# Editing an antibody Fv against a DUF982 protein

The target is a DUF982 domain-containing protein from the Rhizobium/Agrobacterium group.

Target sequence: MTTSELKVAVRPLHVEIDGVGRYRQVFSVDDLAALLLGGGWPQSAKADPAFHRALATSLDAMELYIDPETAREAFVRAAHAAGMHVLPDDMAEMRKAG

Starting Fv, numbered sequentially along each chain (H: marks heavy, L: light, and target residues have no prefix): VH: QVQLQETGGGLVQPGGSMKISCVTSGFKFDLSAMSWVRQSPGKGLEWVAEIKNKYFGATTYYAPSVKGRFTVSRDDSQNMVYLQMNNLRAEDTGIYYCAQTAHYLGPMKYWGQGTTVTVSS VL: DIVLTQTPLTLPVSPGQRATISCRASQSLYDDDFNWLNWYQQKPGQPPKLLVHAASNLQSGVPARFSGSGSGTDFTLTIHPVEPEDFATYYCQQSASYPRTFGGGTKLEIK

Predicted complex (target, then binder):
Amino acid sequence: MTTSELKVAVRPLHVEIDGVGRYRQVFSVDDLAALLLGGGWPQSAKADPAFHRALATSLDAMELYIDPETAREAFVRAAHAAGMHVLPDDMAEMRKAG
Amino acid sequence: QVQLQETGGGLVQPGGSMKISCVTSGFKFDLSAMSWVRQSPGKGLEWVAEIKNKYFGATTYYAPSVKGRFTVSRDDSQNMVYLQMNNLRAEDTGIYYCAQTAHYLGPMKYWGQGTTVTVSS
Amino acid sequence: DIVLTQTPLTLPVSPGQRATISCRASQSLYDDDFNWLNWYQQKPGQPPKLLVHAASNLQSGVPARFSGSGSGTDFTLTIHPVEPEDFATYYCQQSASYPRTFGGGTKLEIK
Repeated sequence: MTTSELKVAVRPLHVEIDGVGRYRQVFSVDDLAALLLGGGWPQSAKADPAFHRALATSLDAMELYIDPETAREAFVRAAHAAGMHVLPDDMAEMRKAG
Repeated sequence: QVQLQETGGGLVQPGGSMKISCVTSGFKFDLSAMSWVRQSPGKGLEWVAEIKNKYFGATTYYAPSVKGRFTVSRDDSQNMVYLQMNNLRAEDTGIYYCAQTAHYLGPMKYWGQGTTVTVSS
Repeated sequence: DIVLTQTPLTLPVSPGQRATISCRASQSLYDDDFNWLNWYQQKPGQPPKLLVHAASNLQSGVPARFSGSGSGTDFTLTIHPVEPEDFATYYCQQSASYPRTFGGGTKLEIK
């Protein structure tokens, strides 16, 4: 179990997955994959192409095939498709709405 | 330590059937896509089949030369991938490798040592 | 099916020289900001070993004397300088579409 002990860093984010206004912090592409596969990700969103792209790119980034930033971008799109906000990415839009 | 070991090869008559297996360890098999690739002296390397992980529906893909005759399957509880080969032909003769395959880009990083299948009358 | 044509079939070189192996695809392998072409090395009695993925990305542990380049339909694997352990057969392989396909191989031989 060698790869699970060395996580691949990603530019940090907070995703609104624990309820409205409740965010979970992410530091690695391993964390991205865990959130996508976990029970907190809405089942209805798992059919969306954005979810599949995020999962596939996260798994490849864990093996260092692609840049972690590519997996991060795909994850943010999957989160948005599932109705979740991401910080800091969404801060400008949230200020306009507020 | 990553390990992949194919077993079950041998001699089979044309039209016969054979099932080969690959047992794996040292990587997250349940998150992996897996491929079978064969090699013969006259044809080089030929991709045969691929099976995605369960989160992608364990979807299967086949080379045209084997579609309808071969079935790839997996057992995540035992970290095994299988290839059922039916209606075997002489051109199916070769060394069969299993390999761990990336889901997005598709390279095959970890390979077994191979098992030999000989189809001879 | 995407056909990959490798040239040359056999490449005699001396250690210390530059080896250049070509792979031409029957249709473009560029999609989604990636070139979907991989390179493998195979020595007798061994399985293939992945060297390069996505045309130009060296696998961890592969010596820097290996490099991949190209885009679209024309791809190159370069070895410079060639070392004695590099004499082997090299295959390109595309992952742009199913079925996945391999090139016919290039055997790098000592001159």

All structures and binding effects described here are computed, and none has been measured.

## 1. What does H:Y104S do in CDR-H3?

It is predicted to destabilize the complex relative to the start. The tyrosine lies against R53, A56 and T57 on a target helix and hydrogen-bonds to R53. Serine gives this up, keeping the backbone hydrogen bond to D60 and adding a side-chain one, while H:L105 loses its own bond to D60. A small polar group seems a poor substitute for a broad ring.

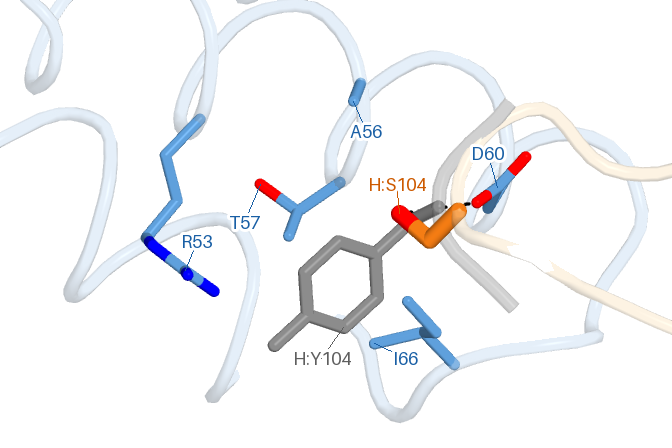
H:Y104S is shown with R53, A56, T57 and D60, the old side chain in gray, the new in orange and target residues in blue. Throughout, dashed lines are the polar contacts of just the one model drawn; the discussion ignores those that don't recur across predictions.

## 2. How does H:Y104F+H:K109D compare with the start?

Computed binding goes up, making this the best design so far. Phenylalanine cannot hydrogen-bond to R53, but it covers the same helical patch and also rests against D60. Further along CDR-H3, aspartate keeps the lysine's contact with Y65, in a target loop, and adds a hydrogen bond to it. Either edit could supply the gain, though the tyrosine hydroxyl appears dispensable.

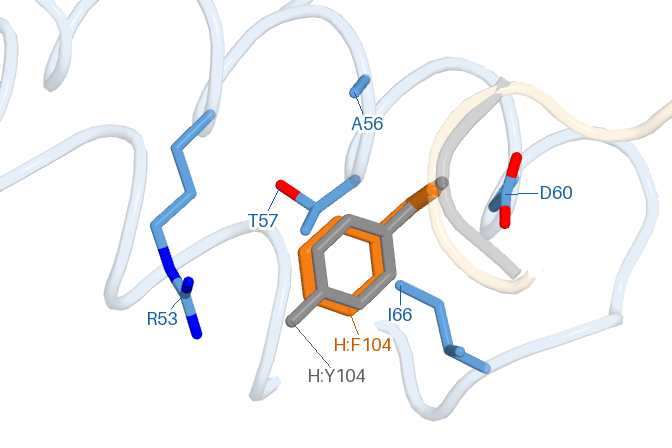
H:Y104F is shown with R53, A56, T57, D60 and I66.

## 3. What follows from H:P107F, in the same loop?

The predicted effect is positive, and the edit is carried forward. In the preceding design the proline has no lasting contact with the target, whereas phenylalanine settles against Y65. The larger ring probably helps by covering more of that tyrosine's surface.

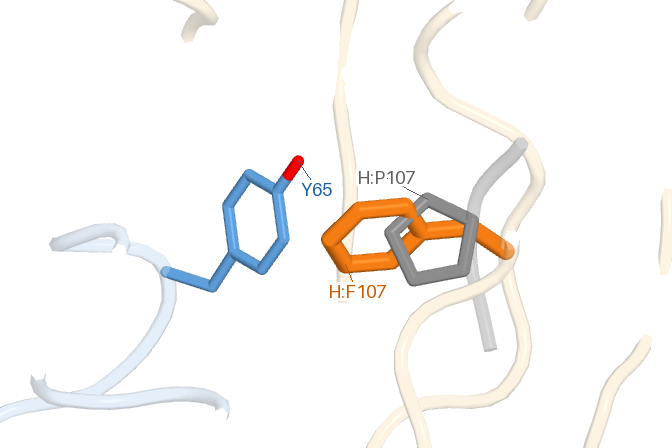
H:P107F is shown with Y65.

## 4. How does the flexible side chain of H:F104M fare?

Computed binding drops sharply, so phenylalanine stays. Methionine still reaches A56, T57 and I66 and keeps the backbone bond to D60, but no longer lies against R53 or D60. A new contact between L:D32 and R53 does not compensate. Hydrophobicity alone seems insufficient here, perhaps because a flat ring fits along arginine better than a narrow chain does.

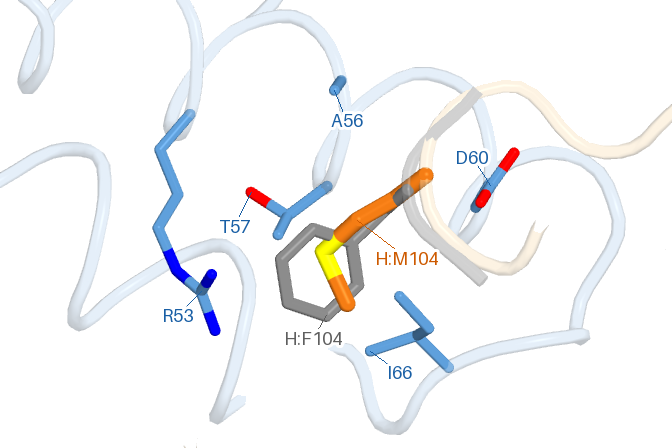
H:F104M is shown with R53, A56, T57, D60 and I66.

## 5. What happens in CDR-H2 with H:Y55F+H:F56G?

The pair is predicted to destabilize the complex and is set aside. H:F55 retains the tyrosine's contact with L37 and adds L55. Glycine, however, leaves bare the helical surface of H52, L55 and A56 that H:F56 covers. That loss is the likelier cause, although the edits are not tested separately.

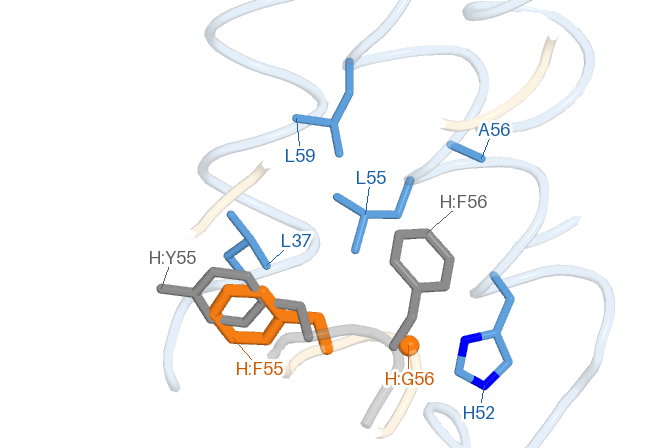
H:Y55F+H:F56G is shown with L37, H52, L55 and A56.

## 6. What does H:A102S+H:H103N bring to CDR-H3?

Computed binding rises, and both edits join the best design so far. Serine sits against Y65 as alanine does. Asparagine, like histidine, touches A56 and L59 and bonds to D60 through the backbone. Nearby, H:L105 loses contact with Y65. These contacts do not explain the gain, and neither edit can be credited alone.

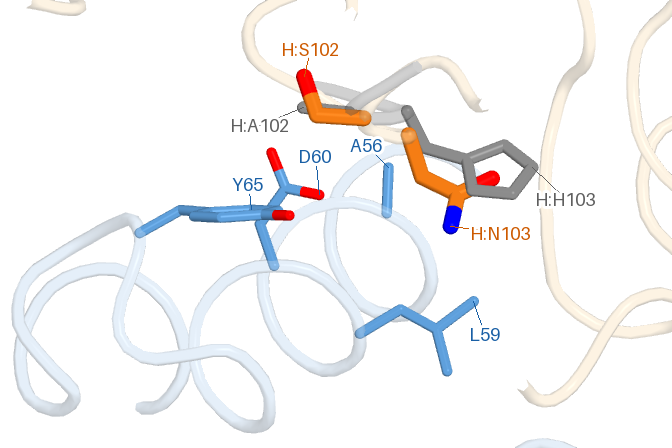
H:A102S+H:H103N is shown with A56, L59, D60 and Y65.

## 7. Where does H:K28L+H:F107H lead?

Predicted binding is essentially unchanged, and neither edit is adopted. In CDR-H1, the lysine only grazes M62 and the leucine only grazes M1, suggesting a peripheral position. Histidine takes over the phenylalanine's contact with Y65, which H:L105 also regains. Position H:107 may therefore accept a more polar ring, unless the two edits offset each other.

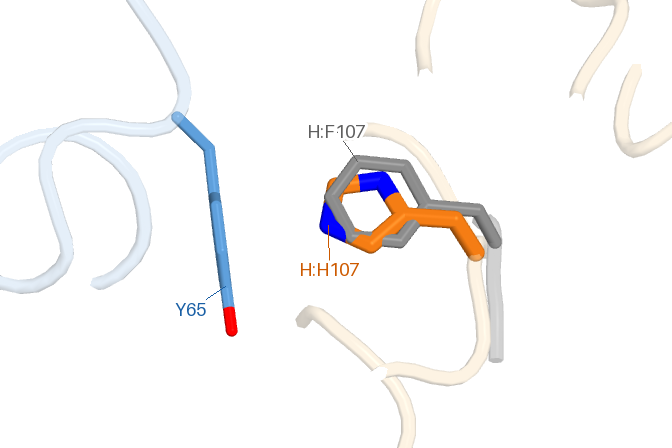
H:F107H is shown with Y65.

## 8. What is the effect of the two new rings in H:L31F+H:S102Y?

The predicted effect is strongly negative, and the mutant is dropped. In CDR-H1, phenylalanine turns the leucine's faint contact with L59 into a firmer one. Tyrosine reaches beyond the serine's partner, Y65, to D60 and E63, and L:Q59 gains a hydrogen bond to Y65.

Yet H:N103 comes away from L59, and H:D109 no longer rests against Y65. The added bulk at either site may disturb the seating of CDR-H3, outweighing the new contacts.

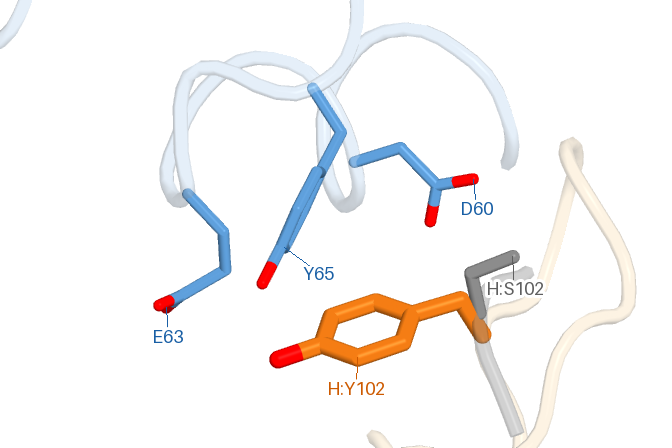
H:S102Y is shown with D60, E63 and Y65.

## 9. What does H:Y55L change in CDR-H2?

Computed binding goes down, so tyrosine is retained. Both side chains touch L37 and L55, which leaves the decline unexplained by contact partners alone. The ring may cover these two leucines more fully or support the loop better.

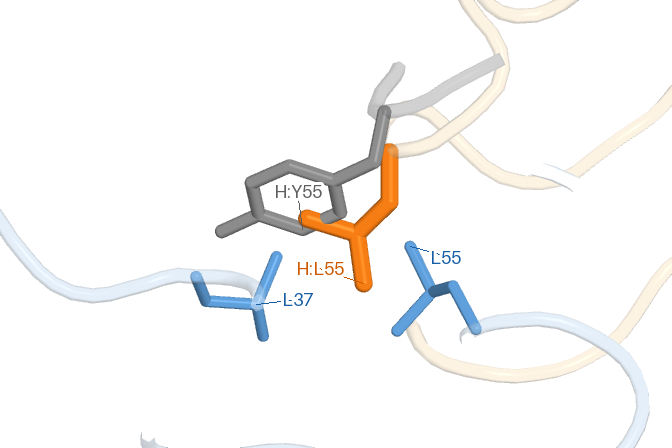
H:Y55L is shown with L37 and L55.

## 10. How does H:D109I+H:Y110W play out at the end of CDR-H3?

It is predicted to destabilize the complex greatly and is not kept. Isoleucine still touches Y65 but cannot form the aspartate's hydrogen bond. H:Y110 only brushes M1 and Y65, and tryptophan only brushes Y65.

The loop's other contacts shift too. H:Q100 picks up a hydrogen bond to Y65 and H:S102 trades Y65 for a bond to D60, while H:N103 leaves L59 and the H:F104 ring leaves D60. Both the missing aspartate and this rearrangement could contribute.

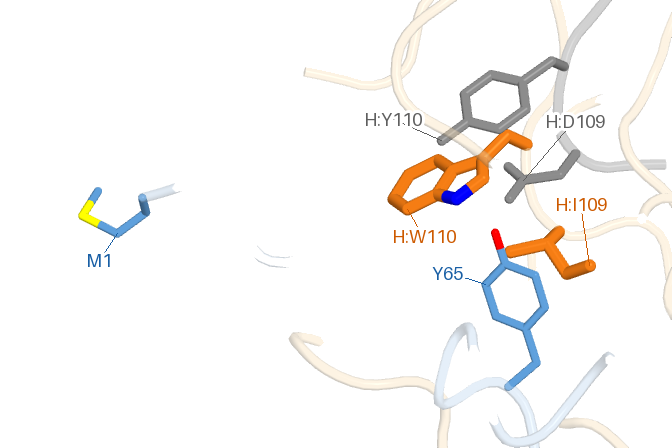
H:D109I+H:Y110W is shown with M1 and Y65.

## 11. What comes of H:N103M+H:F104E?

Computed binding falls steeply, and the best design so far stands. Methionine keeps the asparagine's contact with A56 but loses L59. Glutamate replaces the ring's packing against R53 with a salt bridge, while still touching A56, T57 and D60. Both backbone bonds to D60 survive.

Pairing opposite charges looks attractive, but it also brings a carboxylate close to acidic D60, and burying charge is costly. This fits a preference for a ring at H:104, although the methionine may share responsibility.

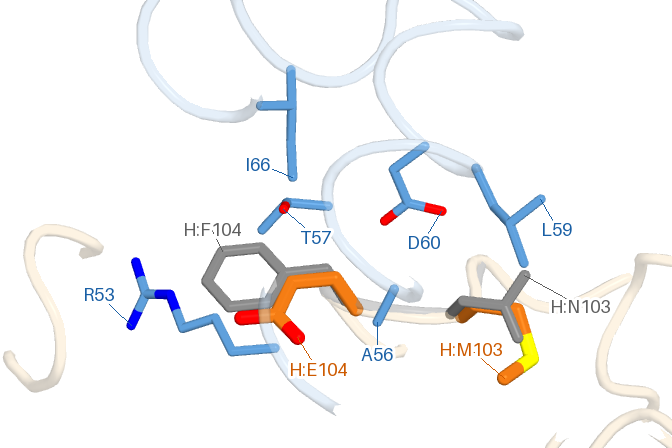
H:N103M+H:F104E is shown with R53, A56, T57, L59 and D60.

## 12. How does the complex respond to H:F56W+H:S102K?

The predicted effect is large and negative, so both edits are discarded. Tryptophan holds H52 and A56 but loses the phenylalanine's contact with L55. Lysine keeps Y65 and forms a salt bridge with E63, yet H:D109 ends up near that same negative charge.

As in mutant 8, H:N103 slips off L59 and H:D109 stops resting against Y65. The repetition suggests that long or bulky side chains fit poorly at H:102, though each comes with a second edit.

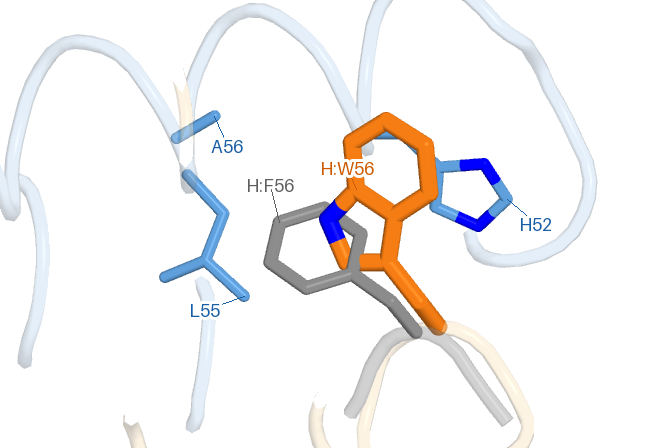
H:F56W is shown with H52, L55 and A56.

## 13. What does H:L31R+L:D32E do across the two chains?

Computed binding declines, and the pair is left behind. Arginine lies against L59, where leucine makes only glancing contact with L37 and L59. In CDR-L1, glutamate preserves the aspartate's salt bridge to R53. The contacts offer no clear cause, though a charge beside hydrophobic L59 or a more flexible salt bridge could carry a cost.

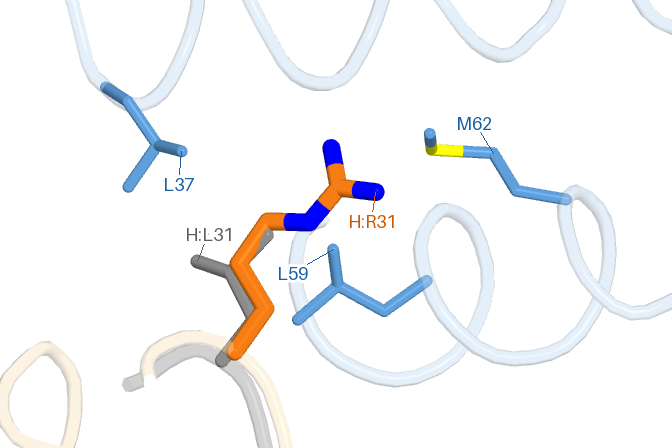
H:L31R is shown with L37, L59 and M62.

## 14. What results from H:F56N+H:D109G?

This mutant is predicted to destabilize the complex and is not adopted. Asparagine hydrogen-bonds to H52 but gives up the ring's packing on H52, L55 and A56. Glycine removes both the aspartate's hydrogen bond and its packing with Y65, although H:L105 regains contact there. Either loss could account for the decline.

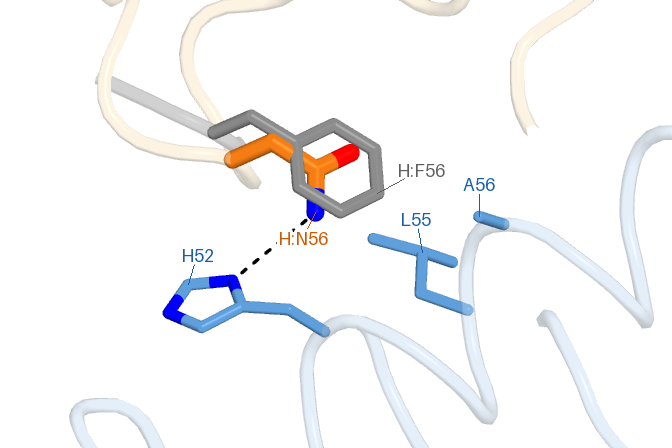
H:F56N is shown with H52, L55 and A56.

## 15. What happens when H:F104G removes the side chain?

Computed binding goes down markedly, and phenylalanine remains. Glycine keeps the backbone bond to D60 but none of the packing on R53, A56, T57 and D60. H:L105 also loses its bond to D60, as in the serine mutant, and L:F34 parts from T70. The ring thus appears both to cover the helix and to steady neighboring contacts.

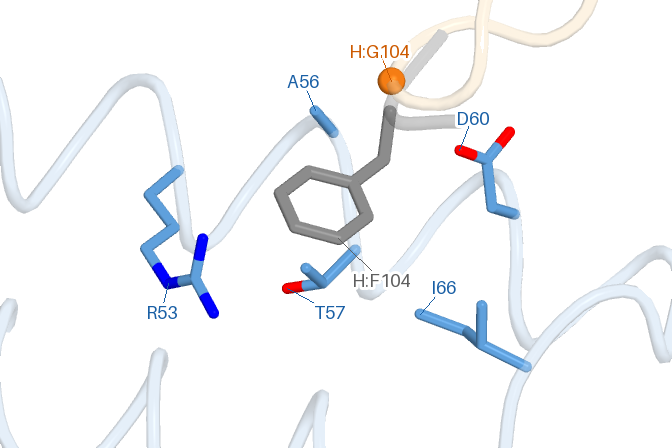
H:F104G is shown with R53, A56, T57, D60 and I66.

## What this target wants from a binder

The best design overall is mutant 6, carrying H:A102S+H:H103N+H:Y104F+H:P107F+H:K109D. Its interface is modelled with confidence, and it is predicted to bind far better than the start.

Final sequence: VH: QVQLQETGGGLVQPGGSMKISCVTSGFKFDLSAMSWVRQSPGKGLEWVAEIKNKYFGATTYYAPSVKGRFTVSRDDSQNMVYLQMNNLRAEDTGIYYCAQTSNFLGFMDYWGQGTTVTVSS VL: DIVLTQTPLTLPVSPGQRATISCRASQSLYDDDFNWLNWYQQKPGQPPKLLVHAASNLQSGVPARFSGSGSGTDFTLTIHPVEPEDFATYYCQQSASYPRTFGGGTKLEIK

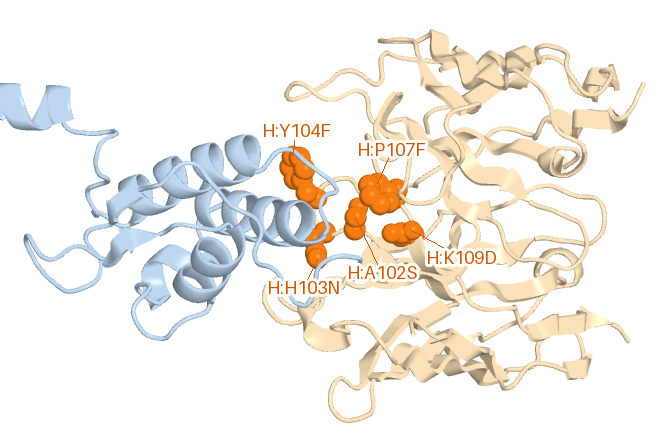
The final complex is shown with the target in pale blue, the binder in pale orange and side chains that differ from the start as orange spheres.

The predictions most clearly favor an aromatic ring at H:104, lying across R53, A56, T57 and D60. Beside it, H:N103 and H:L105 also make backbone hydrogen bonds to D60.

Around Y65, they favor a ring at H:107, with phenylalanine preferred to proline and histidine apparently tolerated. A small residue at H:102 and a hydrogen-bonding aspartate at H:109 also seem suitable, though that evidence comes from paired edits.

In CDR-H2, the predictions favor keeping H:Y55 against L37 and L55, and H:F56 against H52, L55 and A56. The light chain contributes the L:D32 salt bridge to R53, L:F34 against I66 and T70, and a hydrogen bond from framework residue L:H53 to the backbone of Y65.

They argue against non-aromatic residues at H:104, leucine at H:55 and, more tentatively, bulk at H:102 or replacing H:F56. New salt bridges and hydrogen bonds do not rescue predicted binding in the mutants that give up established packing.